Client: The target is the bacterial large ribosomal subunit protein bL21: MYAVIKTGGKQYVVEPGQVLKVEKLNLPEGSSVEFEALMVRDDNGVKVGEEAKGVKVKATVVRHGKGKKIIVFKYKAKKHYQRKYGHRQHFTELQINEIVS

The starting design is a nanobody: EVQLVESGGGLVQPGGSLRLSCAASGRTHSINYEAWYRQAPGKGRELVAGINRELTNVYADSVKGRFTISRDNAKNTLYLQMNSLRPEDTAVYYCAAITAPDGDWDNLLKGDMDYWGQGTLVTVSS

A model of the two together, with the target as the first chain:
């Protein structure tokens, strides 16, 4: 059984018991949070749209952190040069508890 | 720029149910976060439930499992379904919103919101 959720503008495939990193949610560690499922798949098939409406994914905030440093290239076409910038992305780690209809 | 109007409050017996509505008007497409707060007599205002544009919800521990926040985007209306009401739920209930590009969950947790409704009284009593 799995569902798709959207948080921080990104979609994630999730299943009960999974731990995953998402775009940072400014909620304290230990907070309970519920996501609307965009799609759910179980033994009976796939539900999307209106059929998935009301299906919730319950999660707990485990921790927050900073990801690996990423290098951002910028090109200025007129001058054909590159500039590198260091940047770290903040994340929230979630424990997926259950998918509830 | 955004106006919020609550309705649905009233007198209800313990164990009963009410559904609160918050109709939004004005520049509603810019709403980023919405929440219900409540204030009991002589007490500070507290968060009841919150929701963002992606329909992610949070609840105060005291209402978790009993209250449900939801939003009807077609009607620009925020709802709070309140079940298994207790005398301790007696309060004036307010809806509130933050518009983009501002707002995050921290603002919502602190009650630091841009727009507020007038409030609707919920009384839970025999």
């Amino acid at each position: 059984m799995y569902a798709v959720i959207k948080t921080g503008g990104k979609q994630y495939v999730v299943e009960p018991g999974q731990v995953l990193k998402v775009e940072k949610l400014n909620l304290p560690e230990g907070s309970s949070v519920e996501f609307e499922a965009l799609m759910v798949r179980d033994d009976n098939g796939v539900k999307v749209g209106e059929e998935a409406k009301g299906v919730k994914v319950k999660a707990t905030v485990v921790r927050h952190g900073k990801g690996k440093k990423i290098i951002v290239f910028k090109y200025k076409a007129k001058k054909h040069y590159q500039r590198k910038y260091g940047h770290r992305q903040h994340f929230t780690e979630l424990q997926i508890n259950e998918i509830v209809s | 720029e955004v106006q919020l109007v609550e309705s649905g409050g009233g007198l209800v017996q313990p164990g009963g149910s009410l559904r609160l509505s918050c109709a939004a008007s004005g520049r509603t497409h810019s709403i980023n976060y919405e929440a219900w707060y409540r204030q009991a007599p002589g007490k500070g205002r507290e968060l009841v439930a919150g929701i963002n544009r992606e329909l992610t919800n949070v609840y105060a521990d005291s209402v978790k499992g009993r209250f449900t926040i939801s939003r009807d985007n077609a009607k620009n209306t925020l709802y709070l379904q309140m079940n298994s009401l207790r005398p301790e739920d007696t309060a004036v209930y307010y809806c509130a919103a933050i518009t983009a590009p501002d707002g995050d969950w921290d603002n919502l947790l602190k009650g630091d919101m841009d727009y507020w409704g007038q409030g609707t009284l919920v009384t839970v009593s025999s």

How does it sit?

Consultant: Every structure and binding outcome here is computed, not measured. With each chain numbered sequentially, the binder's CDR2 lies against the target's strands, pairing backbones at target Glu34, while its Val58 contacts target Leu27 and Val33. Framework Lys64 hydrogen-bonds to target Ser32, and CDR3 covers the target loop from Leu25 to Pro28.

Client: Binder Glu54, in CDR2, rests against target Lys6 and Thr7 and hydrogen-bonds to the backbone of Gly8 and Gly9. Should Glu54Asp be avoided?

Consultant: Yes, predicted binding drops, and the mutant has no reliable pose. Aspartate keeps the charge but is probably too short to reach that backbone.

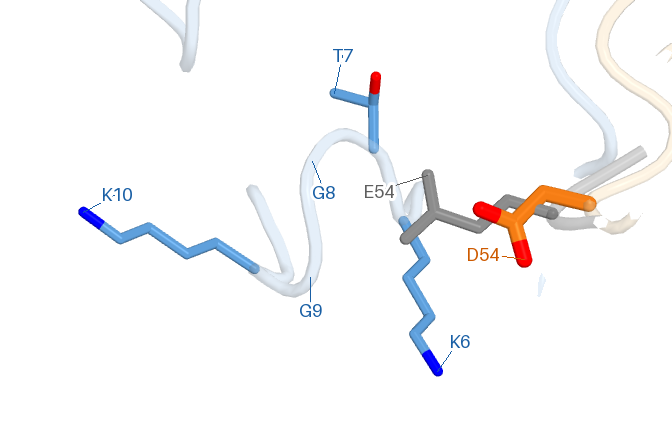
Glu54Asp, with the old side chain gray, the new one orange, and target Lys6 through Lys10 blue. In every panel, a dashed line is a polar contact in that particular model; the text follows the consensus of the predictions, so the two can differ.

Client: Binder Asn57 makes the backbone hydrogen bond with target Glu34. Is Asn57Glu favourable?

Consultant: No, it is predicted to be very unfavourable, and its placement is uncertain. A negative charge beside Glu34 may disrupt the pairing.

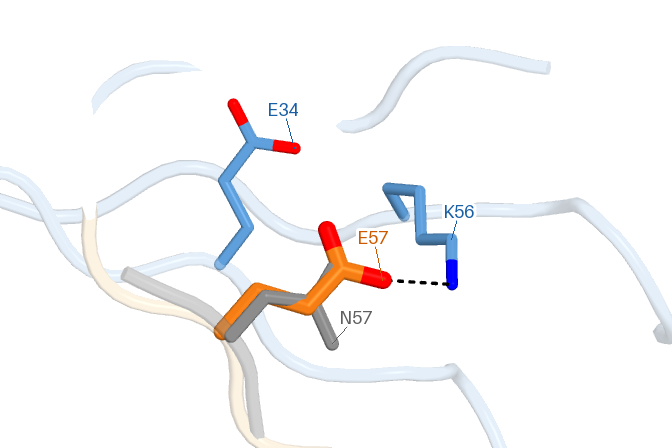
Asn57Glu beside target Glu34 and Lys56.

Client: In CDR3, Trp105 lies against target Leu25, Asn26 and Leu27. Is Trp105Leu neutral?

Consultant: No, it is modelled as highly detrimental, with no dependable pose. Leucine is hydrophobic but probably cannot replace the broad ring.

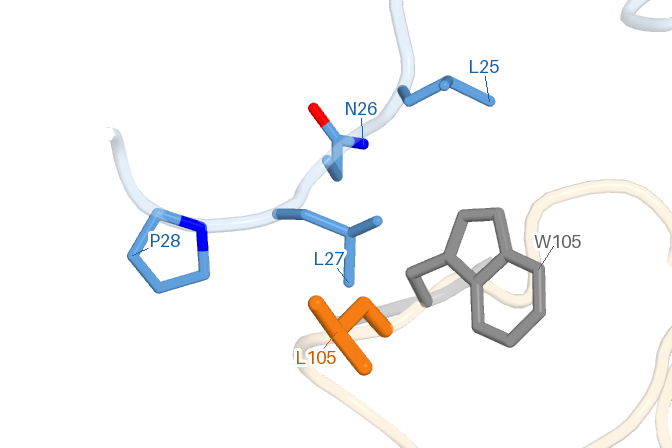
Trp105Leu laid onto the earlier pose, with target Leu25 through Pro28.

Client: Leu109, also in CDR3, contacts target Leu27 and Pro28. Does Leu109Asn improve affinity?

Consultant: No, predicted affinity drops sharply, and no clear arrangement emerges. A polar amide likely suits this nonpolar patch poorly.

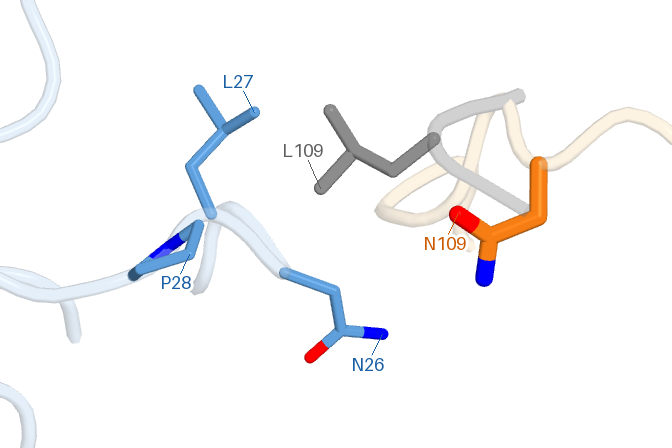
Leu109Asn laid onto the earlier pose, with target Asn26, Leu27 and Pro28.

Client: Asp106 in CDR3 only grazes target Asn26. Would Asp106Ser keep, gain or lose binding?

Consultant: It is expected to keep it. Serine's contact is just as marginal, suggesting this side chain matters little. The start remains the working design.

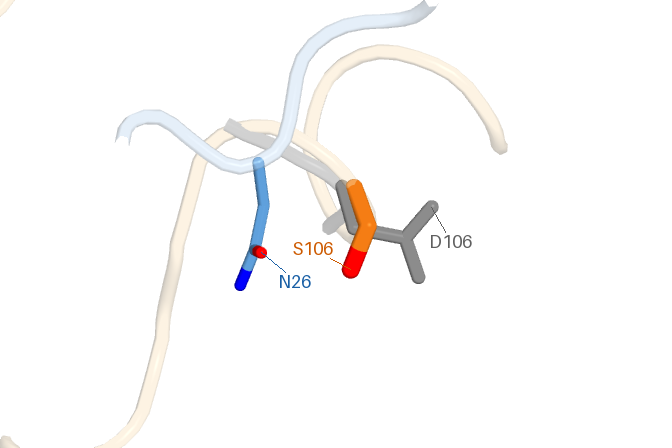
Asp106Ser near target Asn26.

Client: Does Leu109Glu undermine what the binder's leucine does against target Leu27 and Pro28?

Consultant: Yes, predicted binding suffers badly, and the mutant cannot be placed reliably. Burying a charge against those nonpolar residues is probably costly.

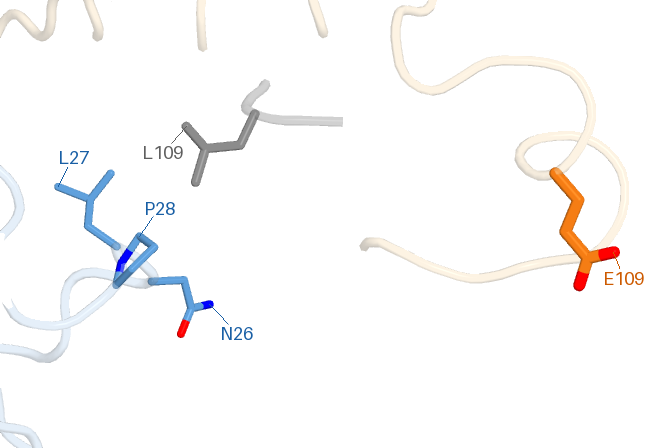
Leu109Glu overlaid on the earlier pose, beside target Leu27 and Pro28.

Client: Leu55 in CDR2 leans on target Glu36. Should Leu55Ser be avoided?

Consultant: No, it boosts predicted binding. Serine still touches Glu36, and a small polar group may suit that charged neighbour better than a greasy one. The working design takes up Leu55Ser.

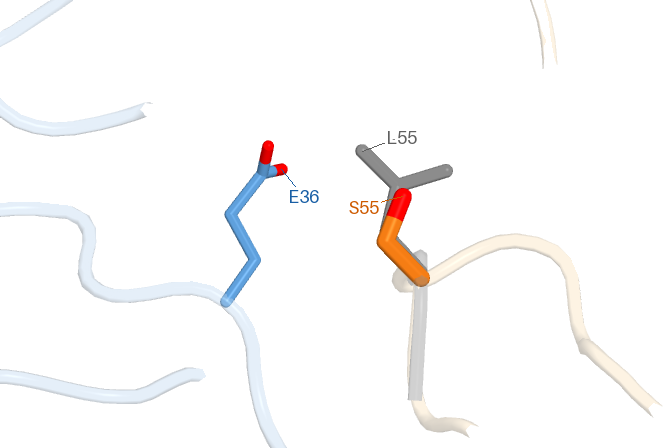
Leu55Ser beside target Glu36.

Client: Asp104 in CDR3 hydrogen-bonds to target Asn26. Is Asp104Leu a favourable change?

Consultant: No, the prediction is strongly unfavourable, without a trustworthy pose. Leucine's side chain cannot hydrogen-bond, which may explain the loss.

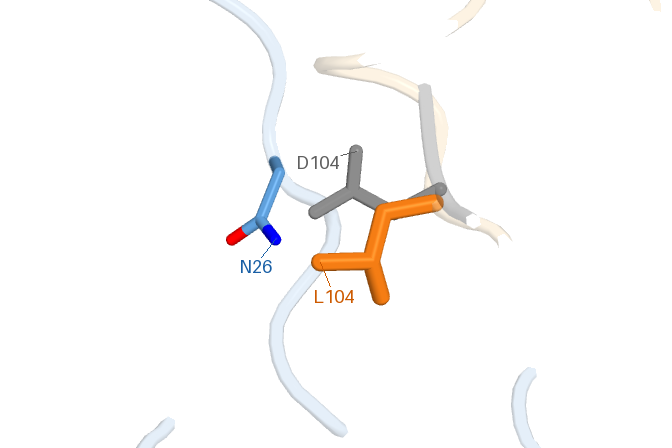
Asp104Leu beside target Asn26.

Client: Is Asp104Tyr, replacing that same partner of target Asn26, neutral?

Consultant: No, computed binding is far weaker, and the pose is unresolved. Tyrosine can hydrogen-bond, but probably lacks the compact shape or charge that fits here.

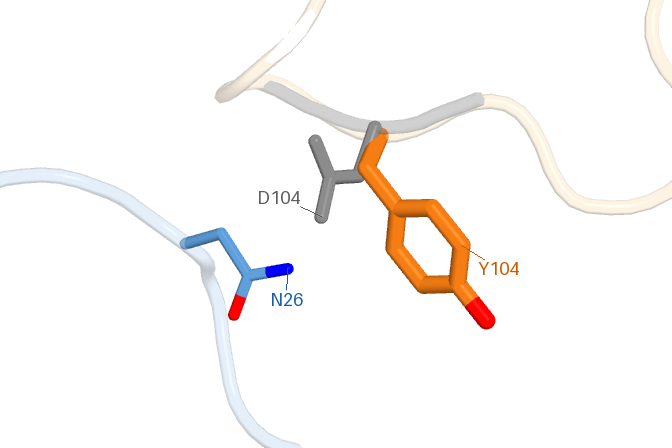
Asp104Tyr beside target Asn26.

Client: Does Leu109Ala, trimming the binder's contact with target Leu27 and Pro28, improve affinity?

Consultant: No, expected affinity falls steeply, with no convincing placement. Alanine is nonpolar, so the position apparently needs bulk as well.

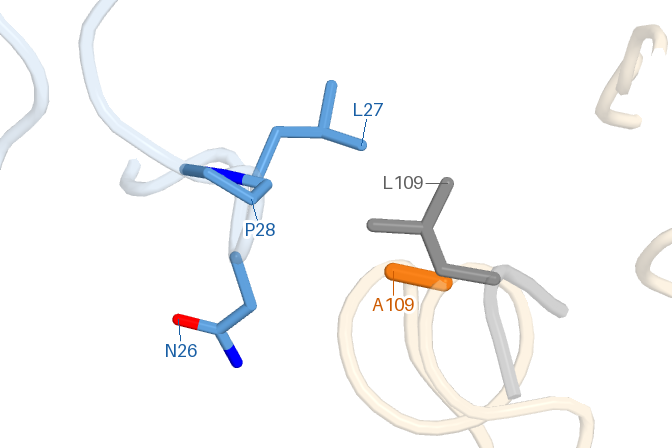
Leu109Ala laid onto the earlier pose, near target Leu27 and Pro28.

Client: Thr56 in CDR2 sits against target Phe35. Would Thr56Met keep, gain or lose binding?

Consultant: It is predicted to keep it. Methionine reaches target Leu25 and Val33 as well as Phe35, but ordering its flexible chain may offset the extra contact. The working design retains Thr56.

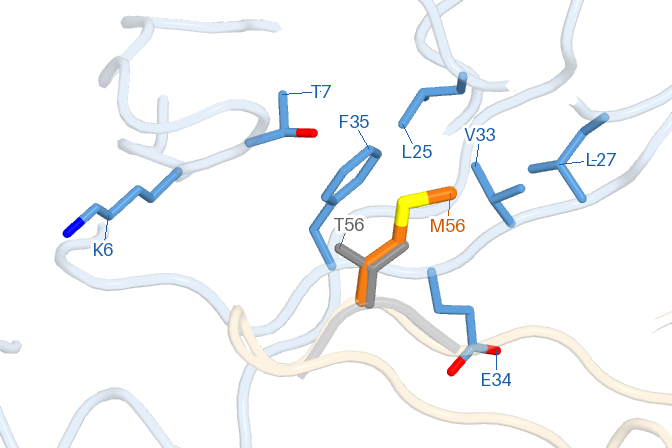
Thr56Met among target residues including Leu25, Val33 and Phe35.

Client: Binder Ser55 touches target Glu36. Does Ser55Gly undermine the working design?

Consultant: Yes, modelled binding is much weaker. Glycine only skims target Glu34 and Glu36, and binder Glu54 loses its packing against target Lys6. Removing the side chain altogether may loosen CDR2.

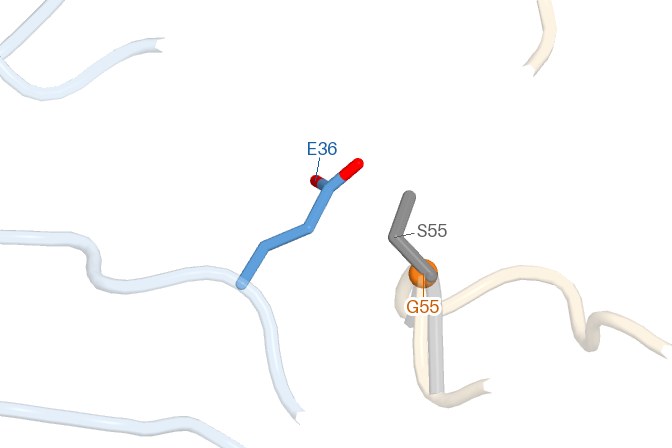
Ser55Gly beside target Glu36.

Client: Ala100 in CDR3 has no consistent contact with the target. Should Ala100Arg be avoided?

Consultant: No, predicted binding improves. Arginine makes no lasting contact either, though binder Asp104 now also nestles against target Asn26. The effect may be indirect, through loop shape, but the contacts don't settle it. Ala100Arg joins the working design.

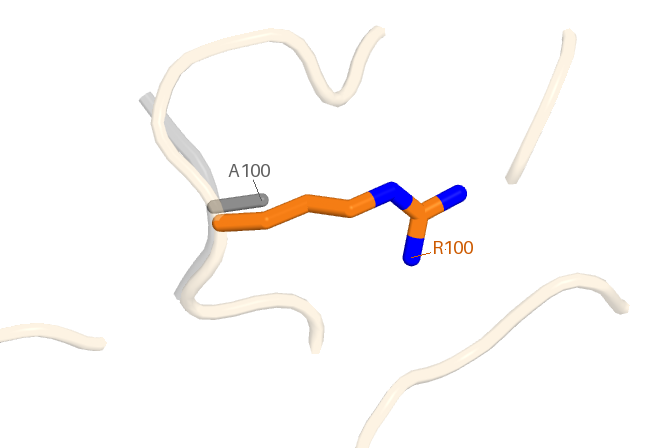
Ala100Arg, with no target residue near enough to draw.

Client: With binder Asp104 now both packing and hydrogen-bonding at target Asn26, is Asp104Tyr favourable?

Consultant: No, it is predicted to be very unfavourable. Tyrosine contacts target Leu25 and Asn26 and hydrogen-bonds to the backbone of Lys24, but binder Asp106 loses a backbone hydrogen bond with Asn26. The ring may shift CDR3 out of position.

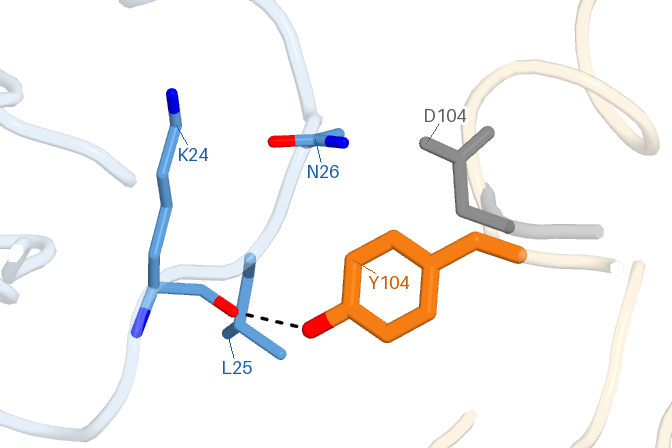
Asp104Tyr with target Lys24, Leu25 and Asn26.

Client: Binder Trp105 now rests on target Leu25 and Leu27. Is Trp105Val neutral?

Consultant: No, it is computed to be highly detrimental, leaving no reliable pose. Valine is probably too small to span those leucines.

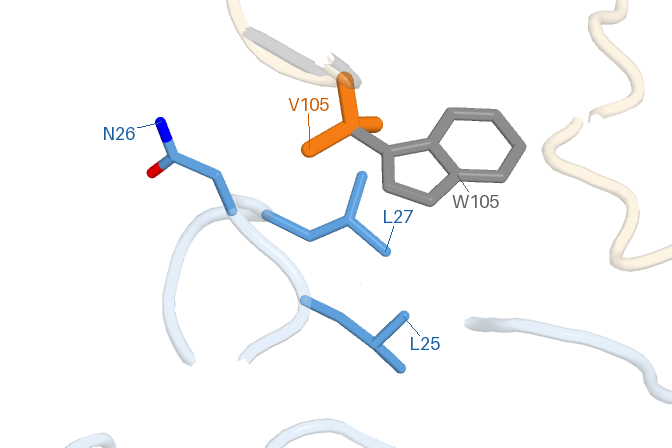
Trp105Val overlaid on the earlier pose, with target Leu25 through Leu27.

Client: Does Trp105Met, facing the same target leucines, improve affinity?

Consultant: No, predicted affinity drops heavily, and placement is again uncertain. Even a long hydrophobic chain seems a poor substitute for the flat aromatic surface.

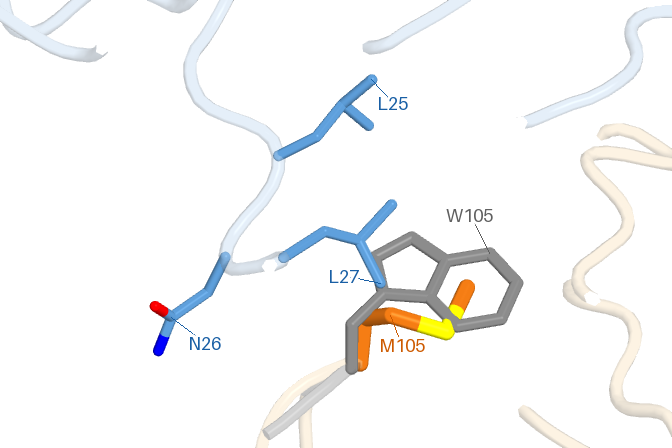
Trp105Met laid onto the earlier pose, with target Leu25 through Leu27.

Client: Binder Asn57 still pairs with the backbone of target Glu34. Would Asn57Arg keep, gain or lose binding?

Consultant: It is expected to gain. The backbone bond persists, although arginine brings a like charge close to target Lys56. Attraction to the target's Glu34 and Glu36 may outweigh that, which also fits the loss with glutamate. The working design adopts Asn57Arg.

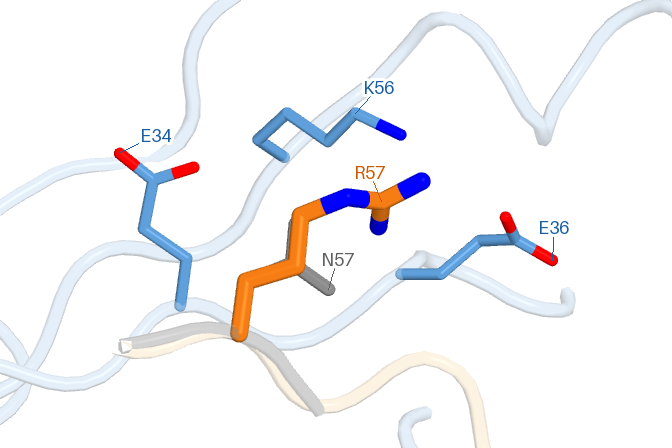
Asn57Arg with target Glu34, Glu36 and Lys56.

Client: Does Thr56His, at the binder's contact with target Phe35, undermine the working design?

Consultant: Yes, predicted binding falls greatly. Histidine touches target Thr7 and Phe35 and hydrogen-bonds to the backbone of Lys6, while binder Glu54 stops packing against that lysine. Since methionine is tolerated, the trouble may be the rigid polar ring more than size.

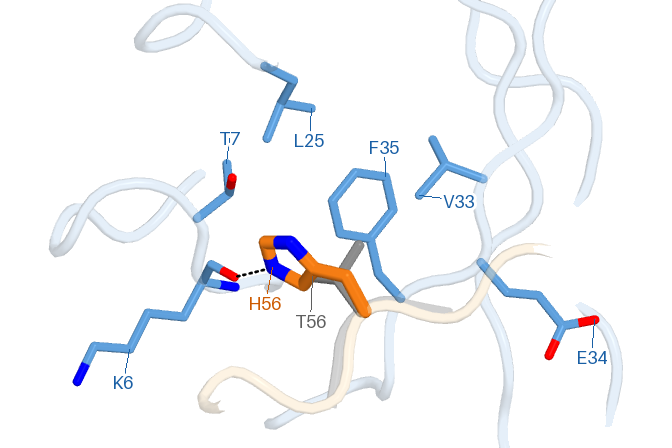
Thr56His among target residues including Lys6, Thr7 and Phe35.

Client: Binder Asp104 still touches and hydrogen-bonds to target Asn26. With Arg57 in the binder, should Asp104Tyr be avoided?

Consultant: Yes, predicted binding drops, though less steeply than before. Tyrosine stays against Asn26 without the hydrogen bond, the likely cost.

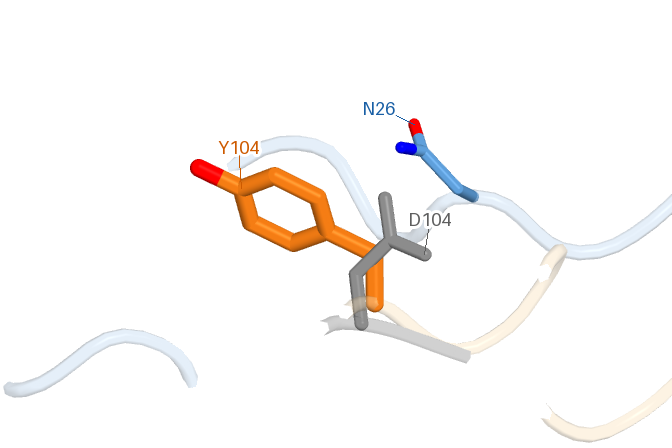
Asp104Tyr next to target Asn26.

Client: Which design comes out best overall?

Consultant: The one combining Leu55Ser, Asn57Arg and Ala100Arg: EVQLVESGGGLVQPGGSLRLSCAASGRTHSINYEAWYRQAPGKGRELVAGINRESTRVYADSVKGRFTISRDNAKNTLYLQMNSLRPEDTAVYYCAAITRPDGDWDNLLKGDMDYWGQGTLVTVSS

It is predicted to bind far better than the start, with a confidently modelled interface.

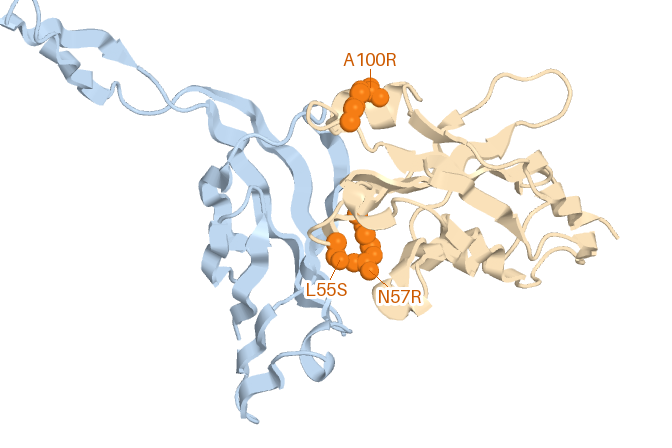
The final complex, with the target pale blue, the binder pale orange and side chains differing from the start as orange spheres.

Client: What does this target want from a binder?

Consultant: In CDR3, the predictions favour substantial hydrophobic side chains, with Trp105 on target Leu27 and Leu109 on target Leu27 and Pro28, plus compact Asp104 hydrogen-bonding to target Asn26. Arginine is preferred to alanine at binder position 100, and 106 tolerates serine.

In CDR2, they favour Glu54 reaching the backbone of target Gly8 and Gly9, small polar Ser55 beside target Glu36, threonine or methionine at 56 against target Phe35, and positive Arg57 pairing backbones with target Glu34. Binder Val58 and Lys64 also make contact, but no mutant tests them.

They argue against shortening binder residue 54, glycine at 55, histidine at 56, negative charge at 57, leucine or tyrosine at 104, smaller nonaromatic residues at 105, and tiny or polar ones at 109. Extra contacts are not favoured when they come at the expense of a neighbour's.